# Shaping an antibody Fv against a heavy metal transporter

The binder covers a largely helical face of its target, a heavy metal transporter. Acidic side chains lie among small residues there, bordered by glycine-containing loops. The binding effects and structures described here are computed, and none has been measured.

Target sequence: MSRTITVEGMSCGGCESTVEDALEGVAGVDSASADRERDAATVEGDADPDALVAAVEDAGYDASA

Starting Fv: VH: QVQLVQSGAEVKKPGSSVKVSCKASGGTLSNLGISWVRQAPGQGLEWMGWINAHNGKTNYAQKFQGRVIITADESSNTAYMELNSLKSEDTAVYYCAKGQWYYTGVYYYFGSLGLAIWGQGTMVTVSS VL: DIVLTQTPLSLPVSLGDQASISCRSSQSFVAGNGVTFLHWYLQKPGQSPKLLIYKVSNRLSGVPDRFSGSGSGTDFTLKISRVEAEDLGVYFCSQVLFGFIYTFGAGTKLELK

Binder residues are marked HC (heavy chain) or LC (light chain), and unmarked residues belong to the target. Numbering runs sequentially along each chain, without an antibody numbering scheme. Each round starts from the baseline, the best design so far.

## Round 1

Q: What do HC p.Ser30Lys, HC p.Lys57Tyr and LC p.Phe98Gln do together?

A: The design ranks worse. In the baseline, HC Lys57 forms a salt bridge with Asp21, LC Phe98 covers Cys12, Gly14 and Cys15, and HC Ser30 grazes Gly25. Losing the charge pair or the aromatic cover may matter, but the variant cannot be placed reliably, so its contacts are unknown.

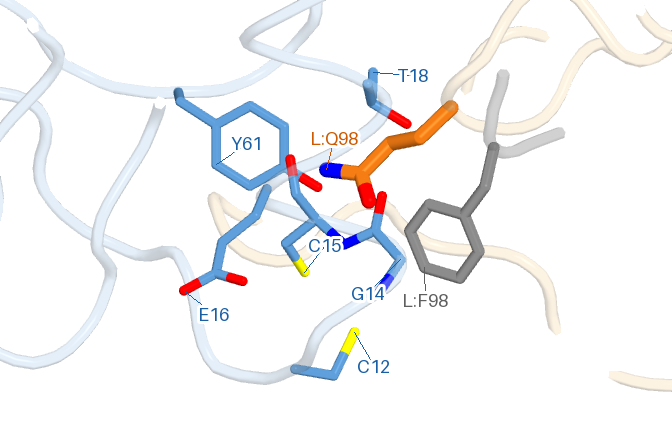
LC p.Phe98Gln is overlaid on the baseline pose near Cys12, Gly14 and Cys15, with the old side chain gray, the new one orange and target residues blue. The close-ups each come from a single predicted structure, whose polar contacts are dashed; the text counts only contacts that most of the models share.

## Round 2

Q: How does LC p.Gly99Asn in CDR-L3 fare?

A: Predicted affinity increases, making this the baseline. The backbone hydrogen bond to Thr18 survives, and the new amide adds one to Asp21. Giving that carboxylate a donor probably outweighs the contacts CDR-H3 loses with Ala51, Ala54 and Ala55.

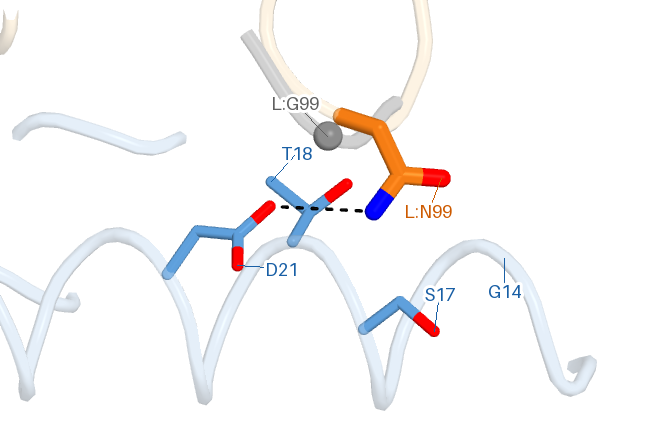
LC p.Gly99Asn is shown with Ser17, Thr18 and Asp21.

## Round 3

Q: What follows from adding a hydroxyl next door with LC p.Phe100Tyr?

A: The modelled interaction gets weaker, and the baseline stays. The ring still meets Asp21 but leaves Ala22, and LC Asn99 loses its bond to Asp21, although HC Tyr108 gains contacts. The hydroxyl may fit poorly against this helix.

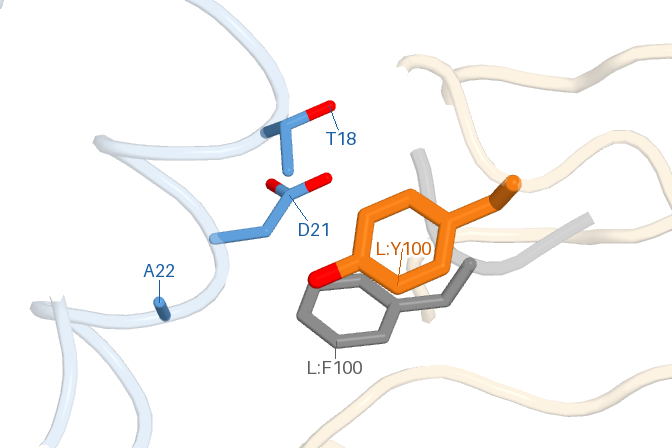
LC p.Phe100Tyr is shown with Thr18, Asp21 and Ala22.

## Round 4

Q: What does HC p.Asn52Phe do in CDR-H2?

A: It ranks far better and becomes the baseline. Asparagine only skims Asp21, Glu24 and Gly25, whereas phenylalanine rests against them. Gly25 has no side chain, which plausibly leaves room for a flat ring. Nearby, HC His54 gains hydrogen bonds to the Glu24 and Val26 backbones, and HC Lys57 gains a salt bridge to Glu24 as HC Asn55 loses its bond there.

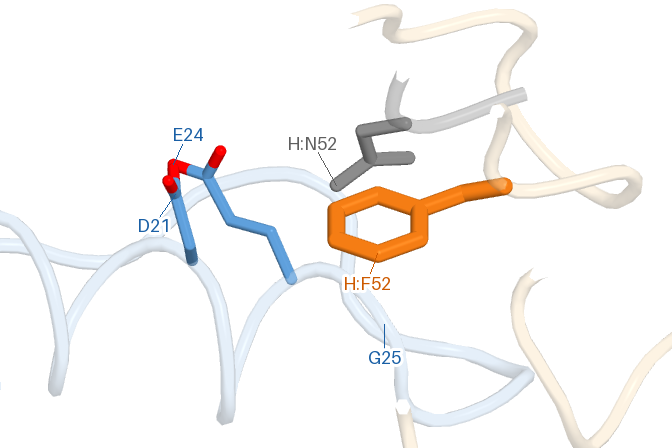
HC p.Asn52Phe appears beside Asp21, Glu24 and Gly25.

## Round 5

Q: How does HC p.His54Tyr, in the same loop, compare?

A: Predicted affinity is about unchanged, and histidine stays. Tyrosine trades hydrogen bonds with the Glu24 and Val26 backbones for one with the Gly28 backbone, and lies against Ala27 and Gly28. The exchange appears roughly even.

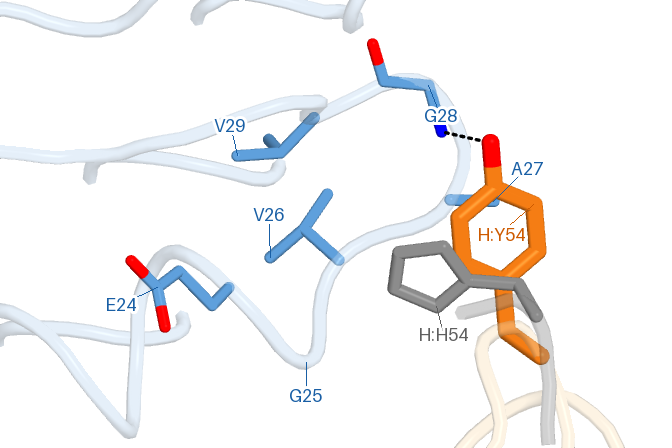
HC p.His54Tyr appears beside the stretch from Glu24 to Val29.

## Round 6

Q: What comes of combining HC p.Phe52Thr, HC p.Lys57Asn and LC p.Asn99Thr?

A: The set is computed to be strongly unfavorable, with no dependable binding geometry. It removes the ring over Gly25, the charge paired with Asp21 and Glu24, and the amide that now bonds to Ser17 and Asp21. Their shares of the loss cannot be separated.

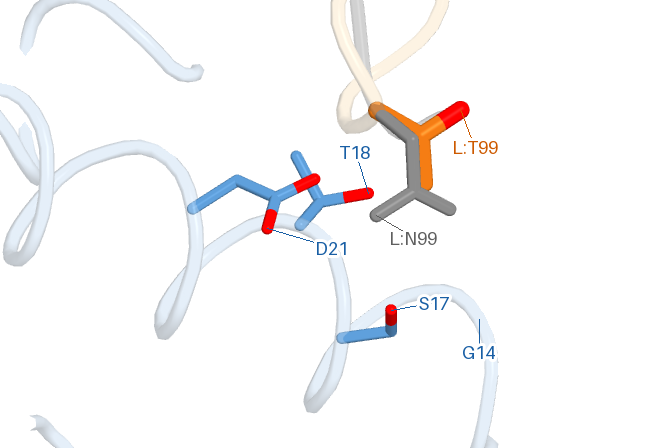
LC p.Asn99Thr is overlaid on the baseline pose near Ser17, Thr18 and Asp21.

## Round 7

Q: How do HC p.Ser30Tyr, HC p.Phe52Gly and HC p.Tyr109Phe fare?

A: Predicted affinity decreases sharply, and the variant's placement is uncertain. In the baseline, HC Ser30 brushes Gly25 and Ala27, while HC Tyr109 meets Ala54. Stripping the HC Phe52 ring from the helix is a plausible cause, though this round does not isolate it.

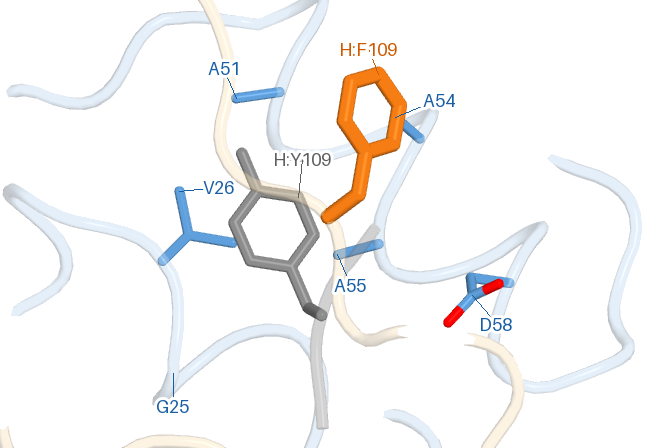
HC p.Tyr109Phe is shown with Ala54, Ala55 and Asp58.

## Round 8

Q: What happens when HC p.Phe52Lys puts a positive charge near the target's acids?

A: The design ranks far worse and yields no trustworthy pose. Lysine could in principle pair with Asp21 or Glu24, but a flexible charged chain apparently cannot replace the ring's broad contact with them and Gly25.

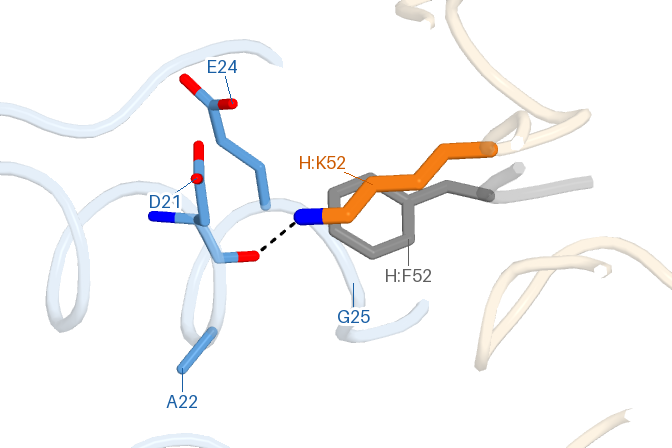
HC p.Phe52Lys is shown with Asp21, Glu24 and Gly25.

## Round 9

Q: What is the joint effect of HC p.His54Tyr, HC p.Tyr107Phe and LC p.Phe37Trp?

A: The modelled interaction gets much weaker. HC Tyr54 repeats its round 5 contacts, and neither residue at HC 107 engages the target steadily. LC Trp37 keeps Ala59 but loses Gly60, while HC Ser112 loses its bond to the Asp58 backbone. Since HC p.His54Tyr alone is neutral, the bulkier tryptophan is a reasonable but unproven suspect.

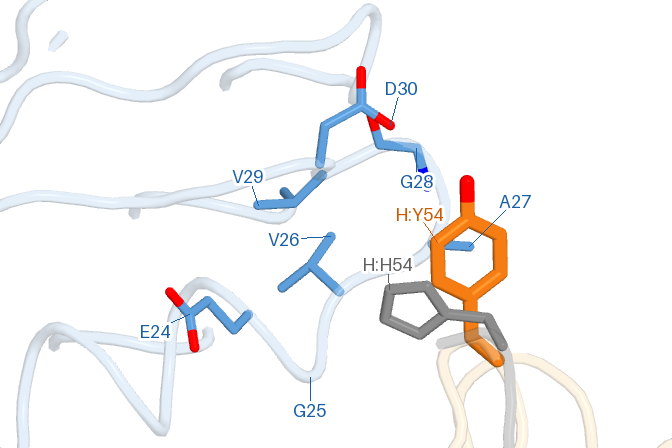
HC p.His54Tyr is drawn with the segment from Glu24 to Asp30.

## Round 10

Q: What does HC p.Ser30Trp do in CDR-H1?

A: It ranks about the same and is not kept. Tryptophan leans on Ala27, where serine only brushes Gly25 and Ala27, and the HC Ser112 backbone gains a bond to Asp58. Extra bulk at this edge seems to offer little.

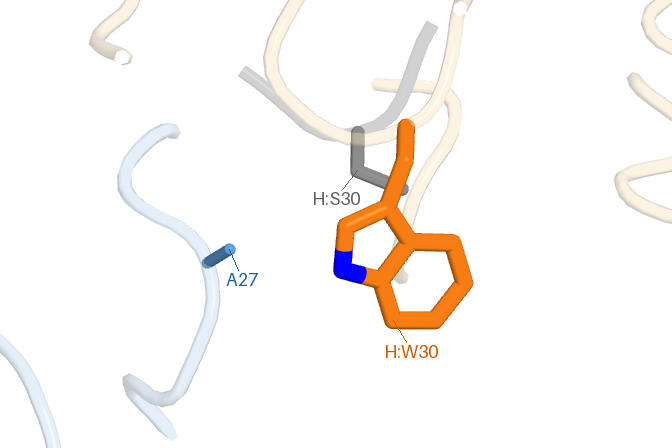
HC p.Ser30Trp appears beside Ala27.

## Round 11

Q: How does HC p.Tyr108Met in CDR-H3 compare?

A: Predicted affinity holds roughly level, so the baseline stays. Tyrosine's glancing contact with Asp58 gives way to methionine against Val26 and Ala51. The nonpolar match looks sensible, and the contacts do not explain the lack of gain.

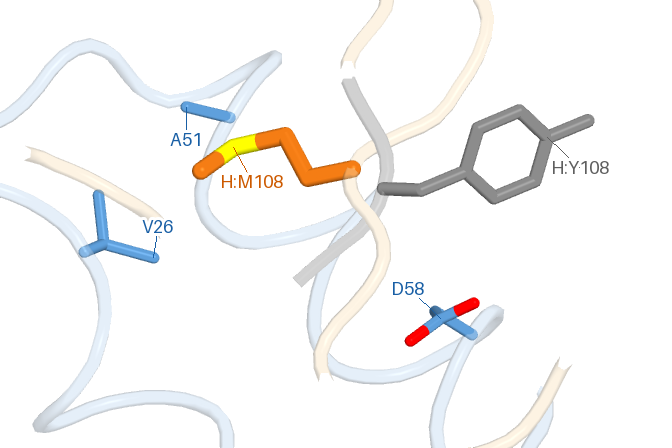
HC p.Tyr108Met is shown with Val26, Ala51 and Asp58.

## Round 12

Q: What do HC p.His54Leu, LC p.Ala31Leu and LC p.Gly32Ile do together?

A: They are expected to hurt greatly, and no reliable pose emerges. Leucine cannot supply the side-chain hydrogen bonds of HC His54. In the baseline, LC Ala31 touches Gly60 and LC Gly32 bonds to it backbone to backbone, a close approach that larger side chains may obstruct.

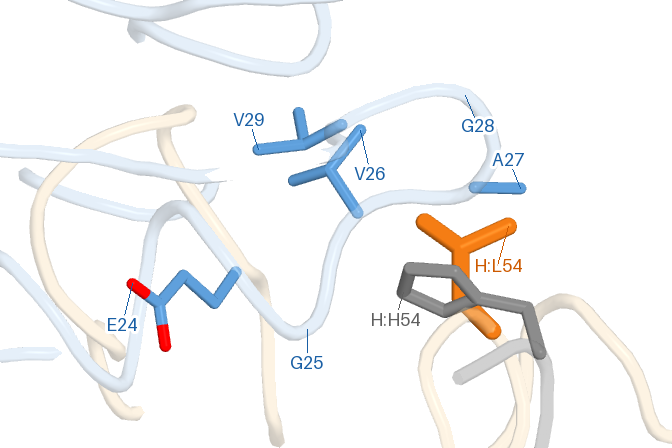
HC p.His54Leu is overlaid on the baseline pose beside Glu24 through Val29.

## Round 13

Q: What does HC p.Phe52Gly do alone?

A: Predicted affinity decreases steeply, and the complex cannot be modelled with confidence. Glycine leaves no side chain to cover Asp21, Glu24 and Gly25. This loss could by itself account for round 7, although the other substitutions there are not thereby cleared.

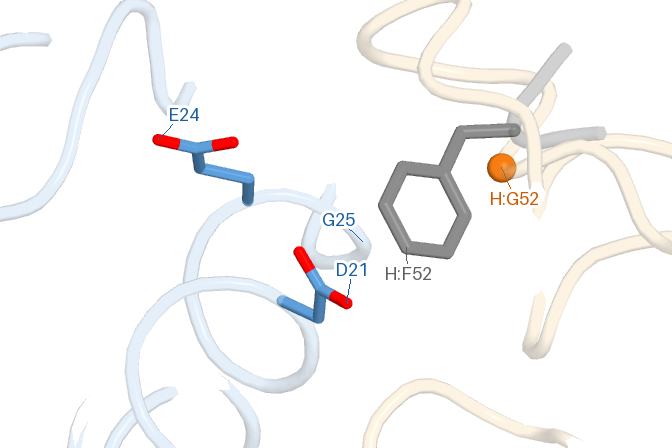
HC p.Phe52Gly is overlaid on the baseline pose near Asp21, Glu24 and Gly25.

## Round 14

Q: How do HC p.Phe110Tyr, LC p.Phe98Tyr and LC p.Asn99Arg fare?

A: The combination is computed to be unfavorable. HC Tyr110 sits more loosely on Gly25, while LC Tyr98 still covers Cys12, Gly14 and Cys15. LC Arg99 makes a salt bridge with Asp21 but gives up asparagine's hydrogen bonds to Ser17. The new charge pair apparently fails to offset the other changes.

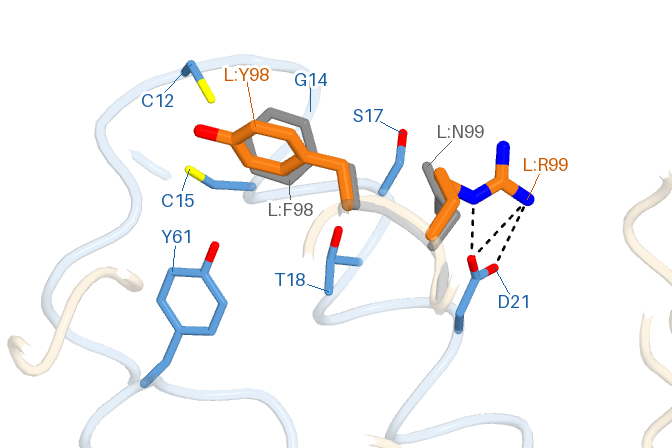
LC p.Phe98Tyr and LC p.Asn99Arg are shown with Cys12, Cys15, Ser17 and Asp21.

## Round 15

Q: What is the effect of LC p.Asn33His in CDR-L1?

A: The modelled interaction gets weaker. Histidine reaches Tyr61 and hydrogen-bonds to Asp62, but the backbone bond to Gly60 disappears. LC Ala31 and LC Phe37 also lose Gly60, suggesting that the fit around this glycine is worth more than the new contacts.

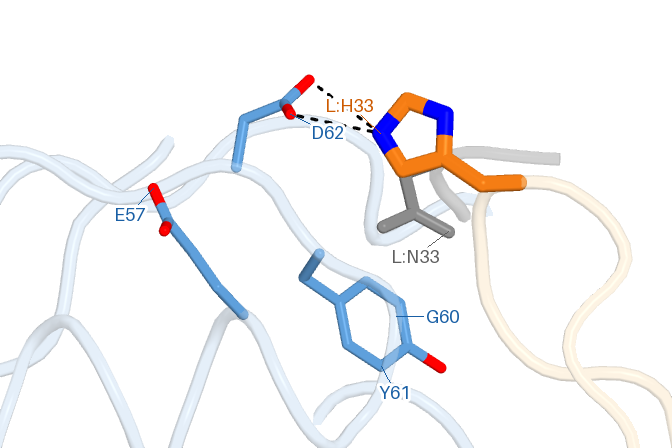
LC p.Asn33His appears beside Gly60, Tyr61 and Asp62.

## Round 16

Q: How does HC p.Ser112Tyr in CDR-H3 compare?

A: It ranks about level, and serine stays. Serine hydrogen-bonds to the side chain and backbone of Asp58, whereas tyrosine finds no lasting partner. Those bonds may contribute little, or a new contact between HC Lys57 and Glu24 may compensate.

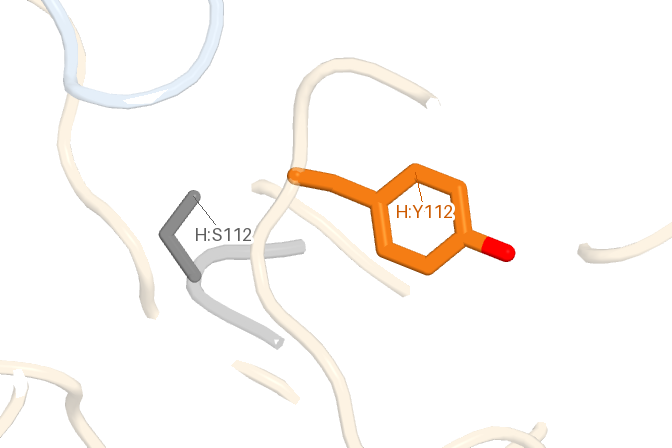
HC p.Ser112Tyr is shown with the old binder overlaid on the new pose and no target residue near enough to draw.

## Round 17

Q: What comes of HC p.Trp101Glu, HC p.Tyr108Phe and LC p.Tyr102Arg?

A: Predicted affinity increases, and all three enter the baseline. HC Phe108 settles against Asp58, which tyrosine only grazes. HC 101 and LC 102 have no persistent target contact before or after. Their new opposite charges might influence loop shape, but no single substitution can be credited.

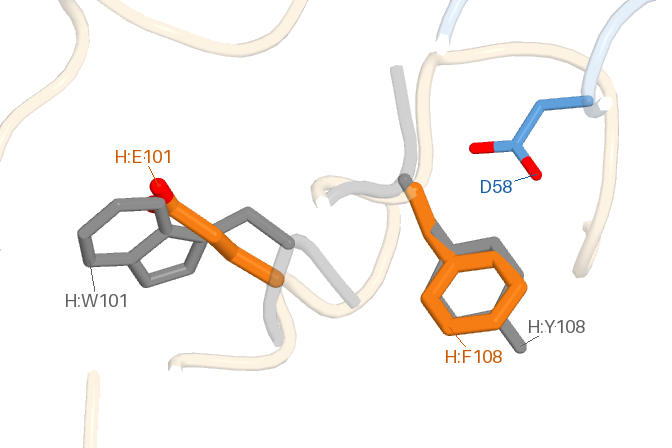
HC p.Tyr108Phe and HC p.Trp101Glu are shown with Asp58.

## Round 18

Q: What do HC p.Tyr109Asn, HC p.Ser112Ile and LC p.Asn99Gly do together?

A: The design ranks far worse. In the baseline, HC Tyr109 lies against Val26 and Ala55 and bonds through its backbone to Asp58, whereas asparagine merely skims Asp58. LC Gly99 keeps the Thr18 bond but forfeits Ser17 and Asp21. These losses probably outweigh the closer contact of HC Ile112 with Asp58 and Ala59.

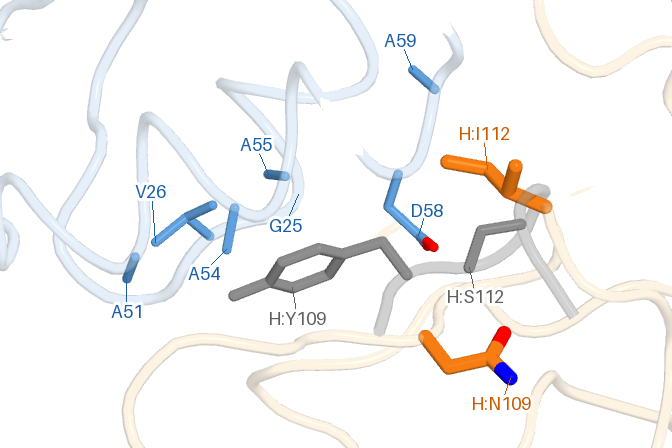
HC p.Tyr109Asn and HC p.Ser112Ile are shown with Val26, Ala55, Asp58 and Ala59.

## The resulting design

The best design is the baseline from round 17, which ranks far better than the start. It carries HC p.Asn52Phe, HC p.Trp101Glu, HC p.Tyr108Phe, LC p.Gly99Asn and LC p.Tyr102Arg.

Final Fv: VH: QVQLVQSGAEVKKPGSSVKVSCKASGGTLSNLGISWVRQAPGQGLEWMGWIFAHNGKTNYAQKFQGRVIITADESSNTAYMELNSLKSEDTAVYYCAKGQEYYTGVYFYFGSLGLAIWGQGTMVTVSS VL: DIVLTQTPLSLPVSLGDQASISCRSSQSFVAGNGVTFLHWYLQKPGQSPKLLIYKVSNRLSGVPDRFSGSGSGTDFTLKISRVEAEDLGVYFCSQVLFNFIRTFGAGTKLELK

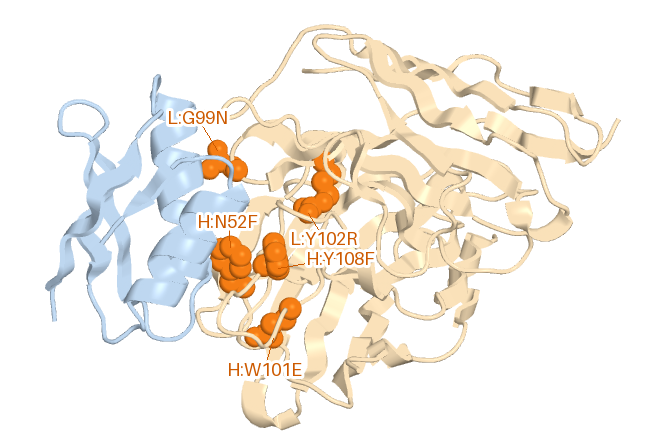
The whole final complex shows the target in pale blue and the binder in pale orange, with side chains that differ from the start as orange spheres.

## What this target wants from a binder

Along the helix from Ser17 to Gly25, the predictions favor aromatic cover flanked by polar partners. Phenylalanine at HC 52 has the strongest support. Asparagine at LC 99 supplies hydrogen bonds to Ser17 and Asp21, and phenylalanine is preferred to tyrosine at LC 100. HC Trp50 against Asp21, HC Lys57 paired with Asp21 and Glu24, and LC Phe98 over the cysteines complete this patch, though none is tested alone. At HC 54, histidine and tyrosine both reach the target backbone and rank alike.

Around Gly60, the models favor a close backbone fit, made by small residues at LC 31 and LC 32, asparagine at LC 33 and phenylalanine at LC 37. Only LC 33 is tested alone. Rings at HC 108 and HC 109 cover Asp58, Ala55 and Val26, with support only from combined substitutions.

The predictions argue against glycine or lysine at HC 52, a hydroxyl on the LC 100 ring, and changes that pull CDR-L1 away from Gly60. Large aromatics at HC 30 or HC 112 bring no computed benefit.